Q: What chemical problem does this site on an Acinetobacter restriction endonuclease pose?

A: It mixes aromatic and aliphatic side chains with charged groups, so a binder must cover greasy surface without stranding polar atoms. Every structure, gain, loss and tie here is a computational estimate, not a measurement.

Q: The target is: MNEVYECTDLEDRITLLKNIDNVDTDNYLVDEQKDYHEYESIVSNMFEILGWDTLITPKSGDQGADIIIEKYNMKFVVQCKLYSQPVGNKAVQEVIAAKGFYEAFGAIVVTNNDYTKSARQLAESHSVILLHDSQIFEWNNIFDES

The starting 90-residue minibinder is: QEESEEEEEDRRQREEILKRLRRILKEVRELIEMSPEPPEELKDLALFVLGQLANFLQASVPTLRAKADEAEEKLEEFKALVAEEQARRQ

A model of the two together, with the target as the first chain:
């Protein structure tokens, strides 16, 4: 069983939206983009509530960042991954490239799931911060109190 | 008494390590804000501490302590480099 543990309110909302929307969604691309946009908006909203300046990036072009956040003159690129499986190396590689493109201070991946061991190793070697979406508030509180 | 002595000891140790990491991050952030172009070593240290804070709930106390020790060593090395640079300018 590789499914995440029982979800936060955020993940429960996302799951409910998918289940309640009894619309025939055989148009796979539309549903994925809708769920993805909702998740990154929710994550962006979490950072905004916490006092970060936030910008959801344009979806044209593959630059590897969904959100740019900034606080205390520290800009981070953020990649959001709404997956049913642990996040692998590809997400880390994408956000490293985005950090370079946006000339950011650092890079963050946020997911509703876990990270593979290899993803954690790659992130550590490149100073990429890996978060579960339930950790955002606690992580920020430590950051603010510093 | 709601928690065992072992649970209280673990919580106390984690709180101590968290205070160390917060102090280190505060010092690094202040140095970054004072610098018009912060050096890469200082940015790398900030990211290292922020990464350990993200892993704080999942890692064992010995692992967190080792990482906090590493962060403290890096901070001291940076302070020594800054002191040498300031002395050289005099």
């Amino acid at each position: 069983m590789n499914e995440v543990y029982e979800c936060t309110d955020l993940e429960d909302r996302i799951t409910l939206l998918k289940n309640i929307d009894n619309v025939d969604t055989d148009n796979y691309l539309v549903d994925e983009q809708k769920d993805y946009h909702e998740y990154e908006s929710i994550v962006s909203n979490m950072f905004e509530i916490l006092g970060w300046d936030t910008l959801i990036t344009p979806k044209s072009g593959d630059q590897g960042a969904d959100i740019i956040i900034e606080k205390y003159n520290m800009k981070f690129v953020v990649q959001c991954k709404l997956y049913s499986q642990p996040v692998g190396n590809k997400a880390v590689q994408e956000v490293i490239a985005a950090k370079g493109f946006y000339e950011a201070f650092g890079a963050i991946v946020v997911t509703n799931n876990d990270y593979t061991k290899s993803a954690r190793q790659l992130a550590e070697s490149h100073s990429v911060i890996l978060l579960h979406d339930s950790q955002i508030f606690e992580w920020n509180n430590i950051f603010d109190e510093s | 008494q709601e928690e065992s002595e072992e649970e209280e000891e673990d919580r106390r140790q984690r709180e101590e390590i968290l205070k160390r990491l917060r102090r280190i991050l505060k010092e690094v952030r202040e140095l970054i804000e004072m610098s018009p172009e912060p050096p890469e070593e200082l940015k790398d240290l900030a990211l290292f501490v922020l990464g350990q804070l993200a892993n704080f709930l999942q890692a064992s106390v010995p692992t967190l302590r080792a990482k906090a020790d590493e962060a403290e060593e890096k901070l001291e090395e940076f302070k020594a480099l800054v002191a040498e640079e300031q002395a050289r300018r005099q």

How do they meet?

A: The binder's first helix lies along target I142 and F143, its second runs across F105, I129 and W139, and its third offers K67 to target E124.

Q: Does L18→F make a better or a worse binder?

A: A far better one, by prediction. In the first helix, leucine touches target I142, while phenylalanine also reaches N141. The broader ring probably covers more surface. This mutant becomes the current lead.

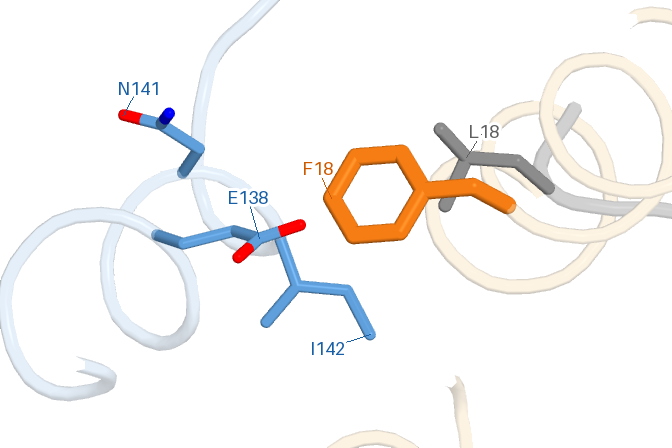
L18→F beside target E138, N141 and I142, with the old side chain gray, the new orange and target residues blue. In every panel, a dashed line is a polar contact in that particular model; only those that persist from model to model count as bonds in the text.

Q: Can L21→V out-bind the current lead?

A: No, it is predicted to fall short. Either first-helix residue only grazes target I142, but binder Q58 and K67 lose their polar links to R120 and E124. The effect may be indirect, since valine favours helices less.

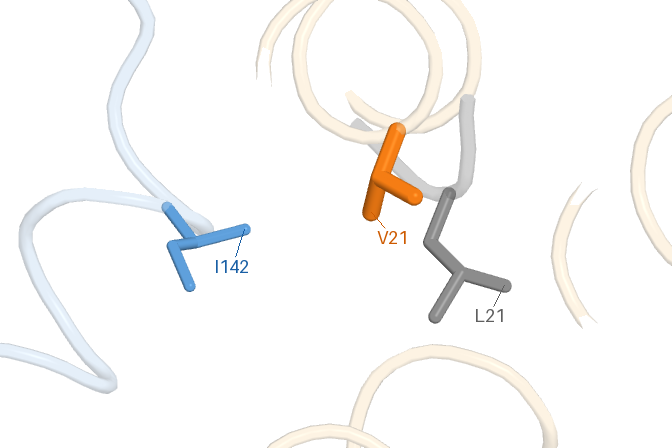
L21→V beside target I142.

Q: Do R29→I, L47→N and L53→Y together leave binding intact?

A: Yes, and they improve it in the model. On the first helix, position 29 keeps target M74 but gives up Y72 and F143. On the second, N47 trades contact with F76 for a hydrogen bond to the F105 backbone, and Y53 meets W139 and I142 as leucine does. The credit cannot be divided, and all three enter the current lead.

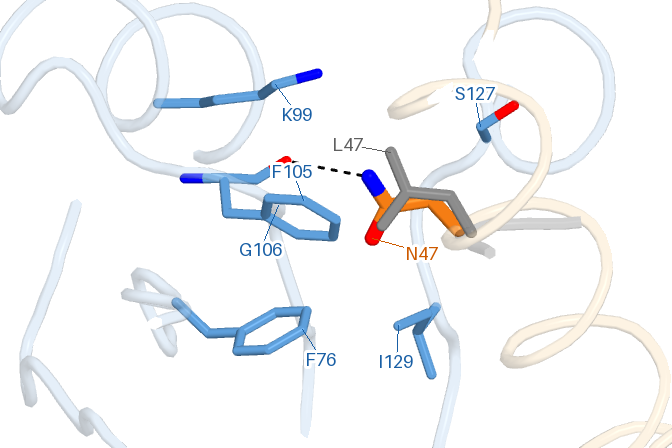
L47→N among target F76, F105, S127 and I129.

Q: Is the A46→I mutant predicted to bind more strongly?

A: No, more weakly. This second-helix position adds target M74 to its F105 contact, but binder A54 loses its backbone hydrogen bond to Q135. The branched side chain may nudge the helix out of place.

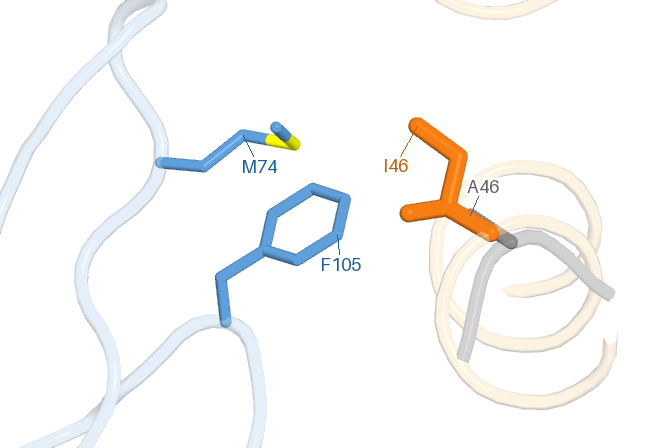
A46→I beside target M74 and F105.

Q: Does combining F18→A, I32→A and Y53→L favour binding or disfavour it?

A: The prediction strongly disfavours it. Position 18 lets go of target N141, position 32 in the same helix nearly leaves F105, and position 53 loses W139. Shrinking all three plausibly uncovers too much surface.

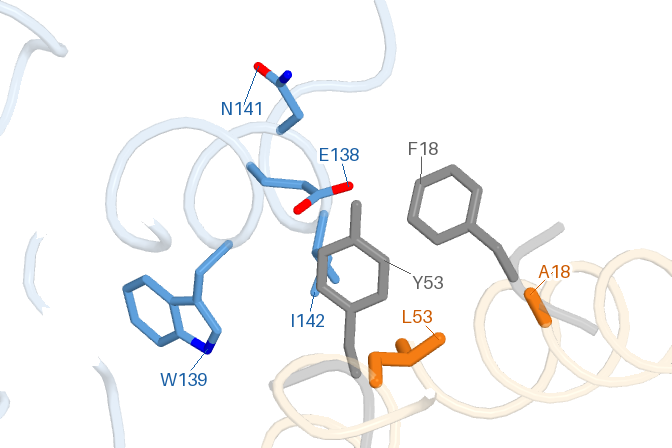
Y53→L and F18→A near target W139, N141 and I142.

Q: Is Y53→L alone better or worse?

A: Worse, as modelled, though less so than the triple mutant. Leucine retains target I142 but here misses W139, and binder L25 loses I142 and F143. A short, purely greasy side chain seems to suit this spot poorly.

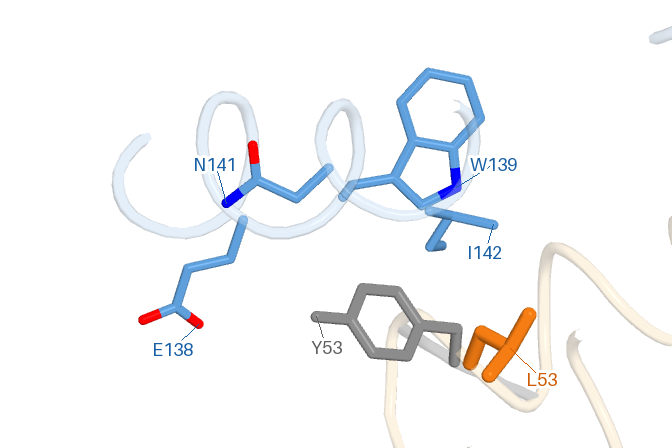
Y53→L beside target E138, W139 and I142.

Q: Can K43→W out-bind the current lead?

A: No, its predicted binding falls far short. The second-helix lysine rests against target F105, whereas the mutant has no reliable placement. A rigid indole may not fit where a flexible chain does.

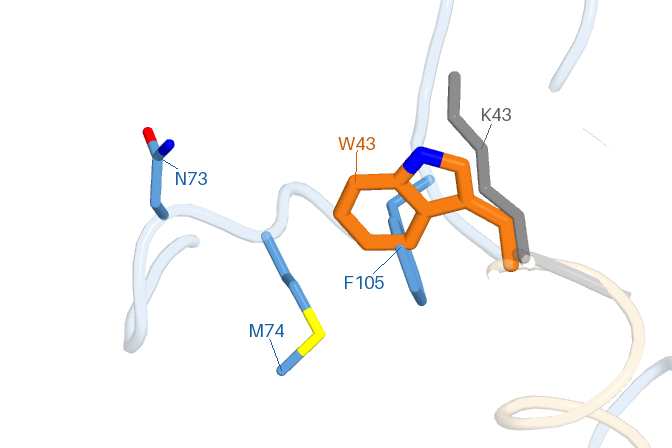
K43→W laid onto the earlier design's pose, near target N73, M74 and F105.

Q: Does L25→V leave binding intact?

A: No, it impairs predicted binding. Both side chains meet target I142 and F143 from the first helix, but binder L50 loses I142 and R22 loses its hydrogen bond to the N141 backbone. Shorter valine perhaps makes the helices settle differently.

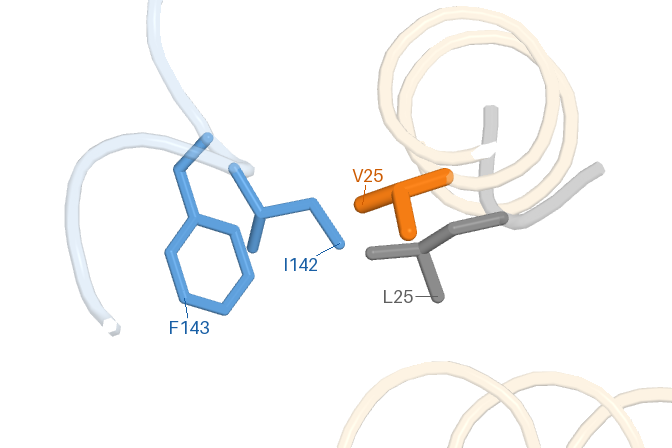
L25→V beside target I142 and F143.

Q: Is L50→Y expected to bind more strongly?

A: No, far more weakly. From the second helix, leucine nestles among target F76, I129, W139, I142 and F143. With tyrosine, no dependable complex emerges, suggesting that this hydrophobic pocket cannot take the larger ring and its hydroxyl.

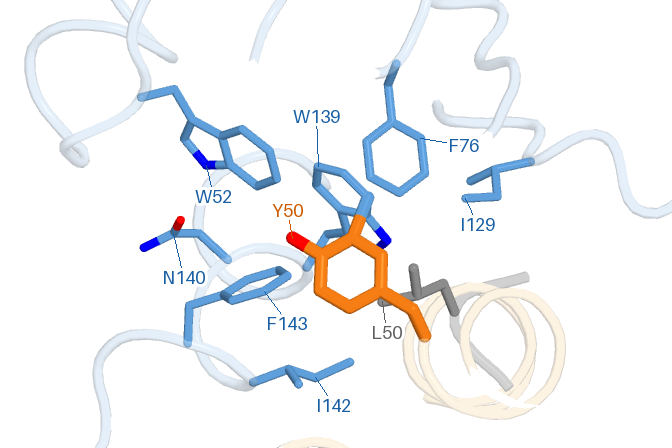
L50→Y among target F76, I129, W139, I142 and F143.

Q: Does Y53→Q favour binding or disfavour it?

A: It favours it, in the prediction. Glutamine keeps target W139 and I142 and adds a hydrogen bond to the E138 backbone, while binder N55 gains one to R120. Reach and a polar tip apparently matter more here than a ring. This becomes the current lead.

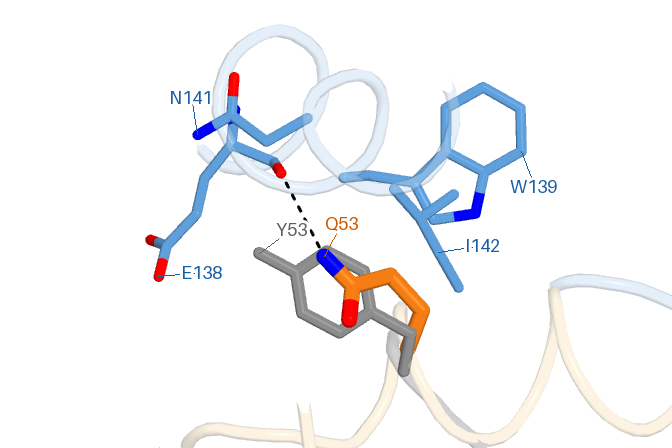
Y53→Q beside target E138, W139 and I142.

Q: Do I29→M, K43→Q and N55→Q make a better or a worse binder?

A: Neither; computed binding stays comparable. M29 adds target Y72 and F143 to M74, and Q43 still leans on F105, but Q55 in the second helix loses the hydrogen bond to R120. Gains and losses may cancel, and the current lead stands.

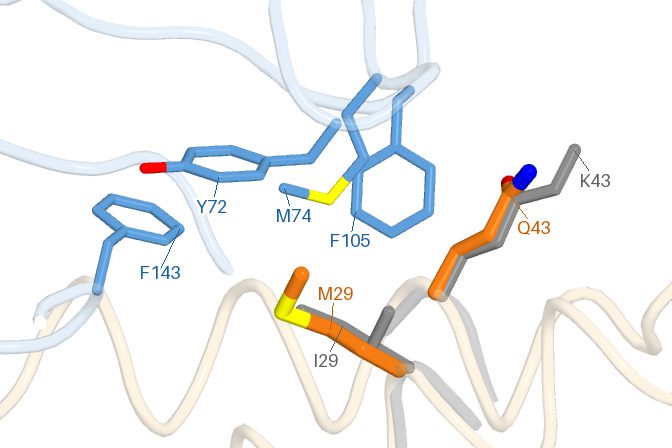
I29→M and K43→Q near target Y72, M74, F105 and F143.

Q: Can I29→M, E30→R and K43→Q out-bind it?

A: No, they tie in the model. M29 exchanges target M74 for Y72 and F143, Q43 keeps F105, and neighbouring first-helix position 30 makes no lasting contact with either charge. These positions seem fairly tolerant, but nothing is carried forward.

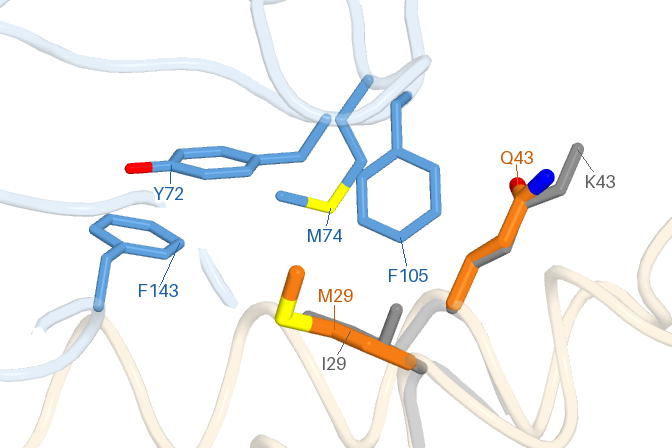
I29→M and K43→Q near target Y72, M74, F105 and F143.

Q: Do L25→Y, N47→M and Q58→E leave binding intact?

A: No, they severely impair predicted binding, leaving no trustworthy pose. In the current lead, L25 meets target I142 and F143, N47 bonds to the F105 backbone, and second-helix Q58 skims R120 and Q135. Crowding at 25 or the lost hydrogen bond could be responsible, but neither is isolated.

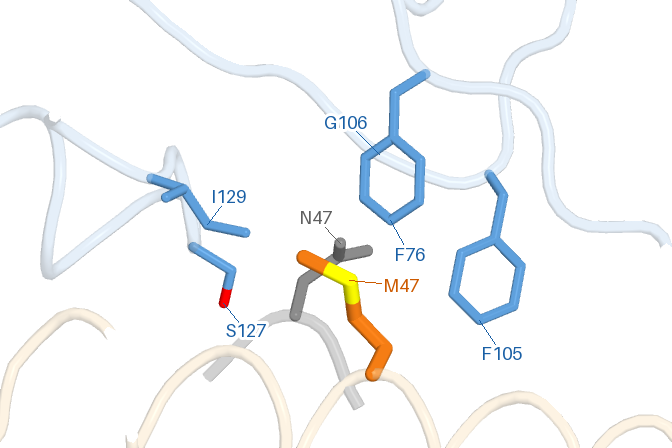
N47→M among target F76, F105, S127 and I129.

Q: Is R22→L predicted to bind more strongly?

A: No, much more weakly. Arginine extends from the first helix over target I142 and S146, which leucine merely brushes, and binder K26 loses its salt bridge to E145. A long, positive side chain probably suits this acidic tail.

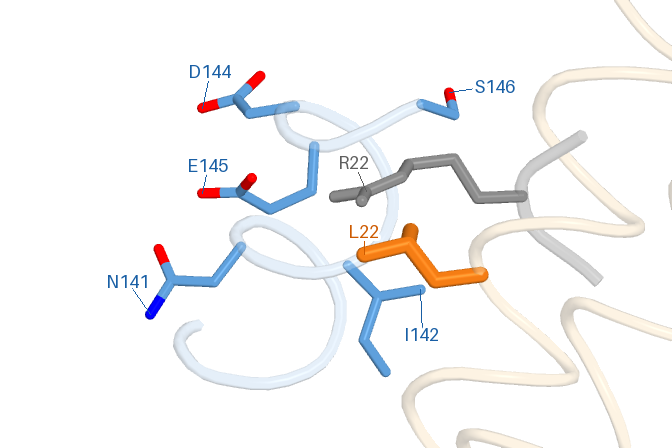
R22→L near target I142, D144, E145 and S146.

Q: Does L21→K favour binding or disfavour it?

A: It disfavours it, as computed. Lysine, like leucine, hardly reaches target I142, yet binder D44 and Q53 lose hydrogen bonds to S127 and E138. Direct contacts do not explain this; leucine may help hold the binder's helices together.

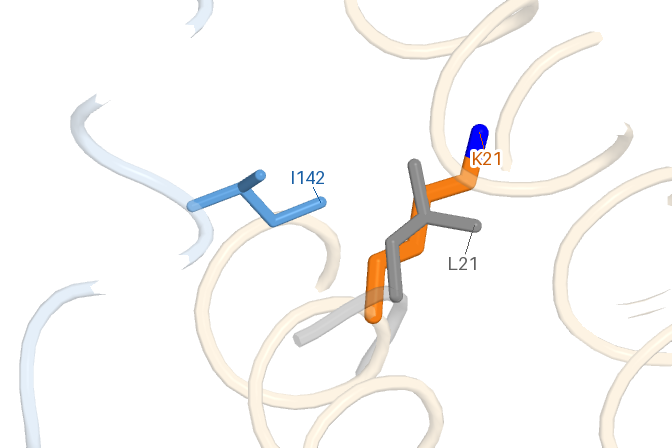
L21→K beside target I142.

Q: Do N47→D, F48→V and L57→N make a better or a worse binder?

A: A far worse one, by prediction. Along the second helix, D47 keeps target S127 but loses F105, V48 leaves E124, and N57 almost leaves E138. Aspartate lacks asparagine's side-chain hydrogen-bond donor, which may contribute, though the substitutions are not separated.

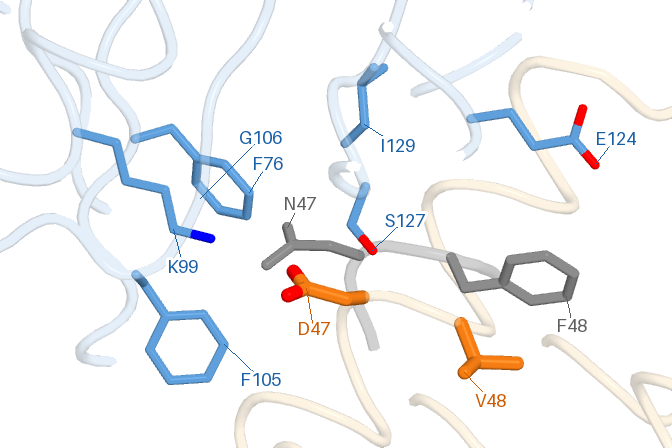
N47→D and F48→V near target F105, E124 and S127.

Q: Which design is best overall?

A: The one carrying L18→F, R29→I, L47→N and L53→Q, predicted to bind far better than the start, with a confidently modelled interface.

Its sequence is: QEESEEEEEDRRQREEIFKRLRRILKEVIELIEMSPEPPEELKDLANFVLGQQANFLQASVPTLRAKADEAEEKLEEFKALVAEEQARRQ

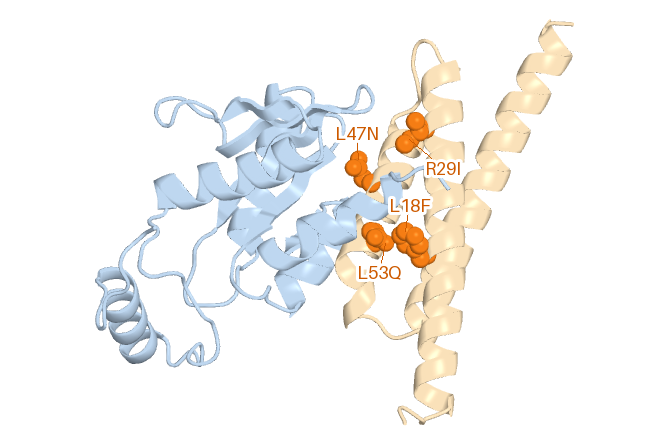
The final complex, with the target pale blue, the binder pale orange and side chains that differ from the start as orange spheres.

Q: What does this target want from a binder?

A: The predictions favour a closely fitted hydrophobic centre: binder L50 among target F76, I129, W139 and F143, L25 against I142 and F143, and an aromatic F18 over N141 and I142. Around it they favour polar side chains, with Q53 bonding to the E138 backbone and a long R22 beside the acidic tail. N47, bonding to the F105 backbone, fits that pattern, though it is never changed alone.

Binder positions 29 and 30 look tolerant, and 43 appears to accept a flexible chain. The predictions argue against extra bulk at 43, 46 and 50, shorter greasy residues at 22, 25 and 53, and replacing L21 with valine or lysine, however little it touches the target.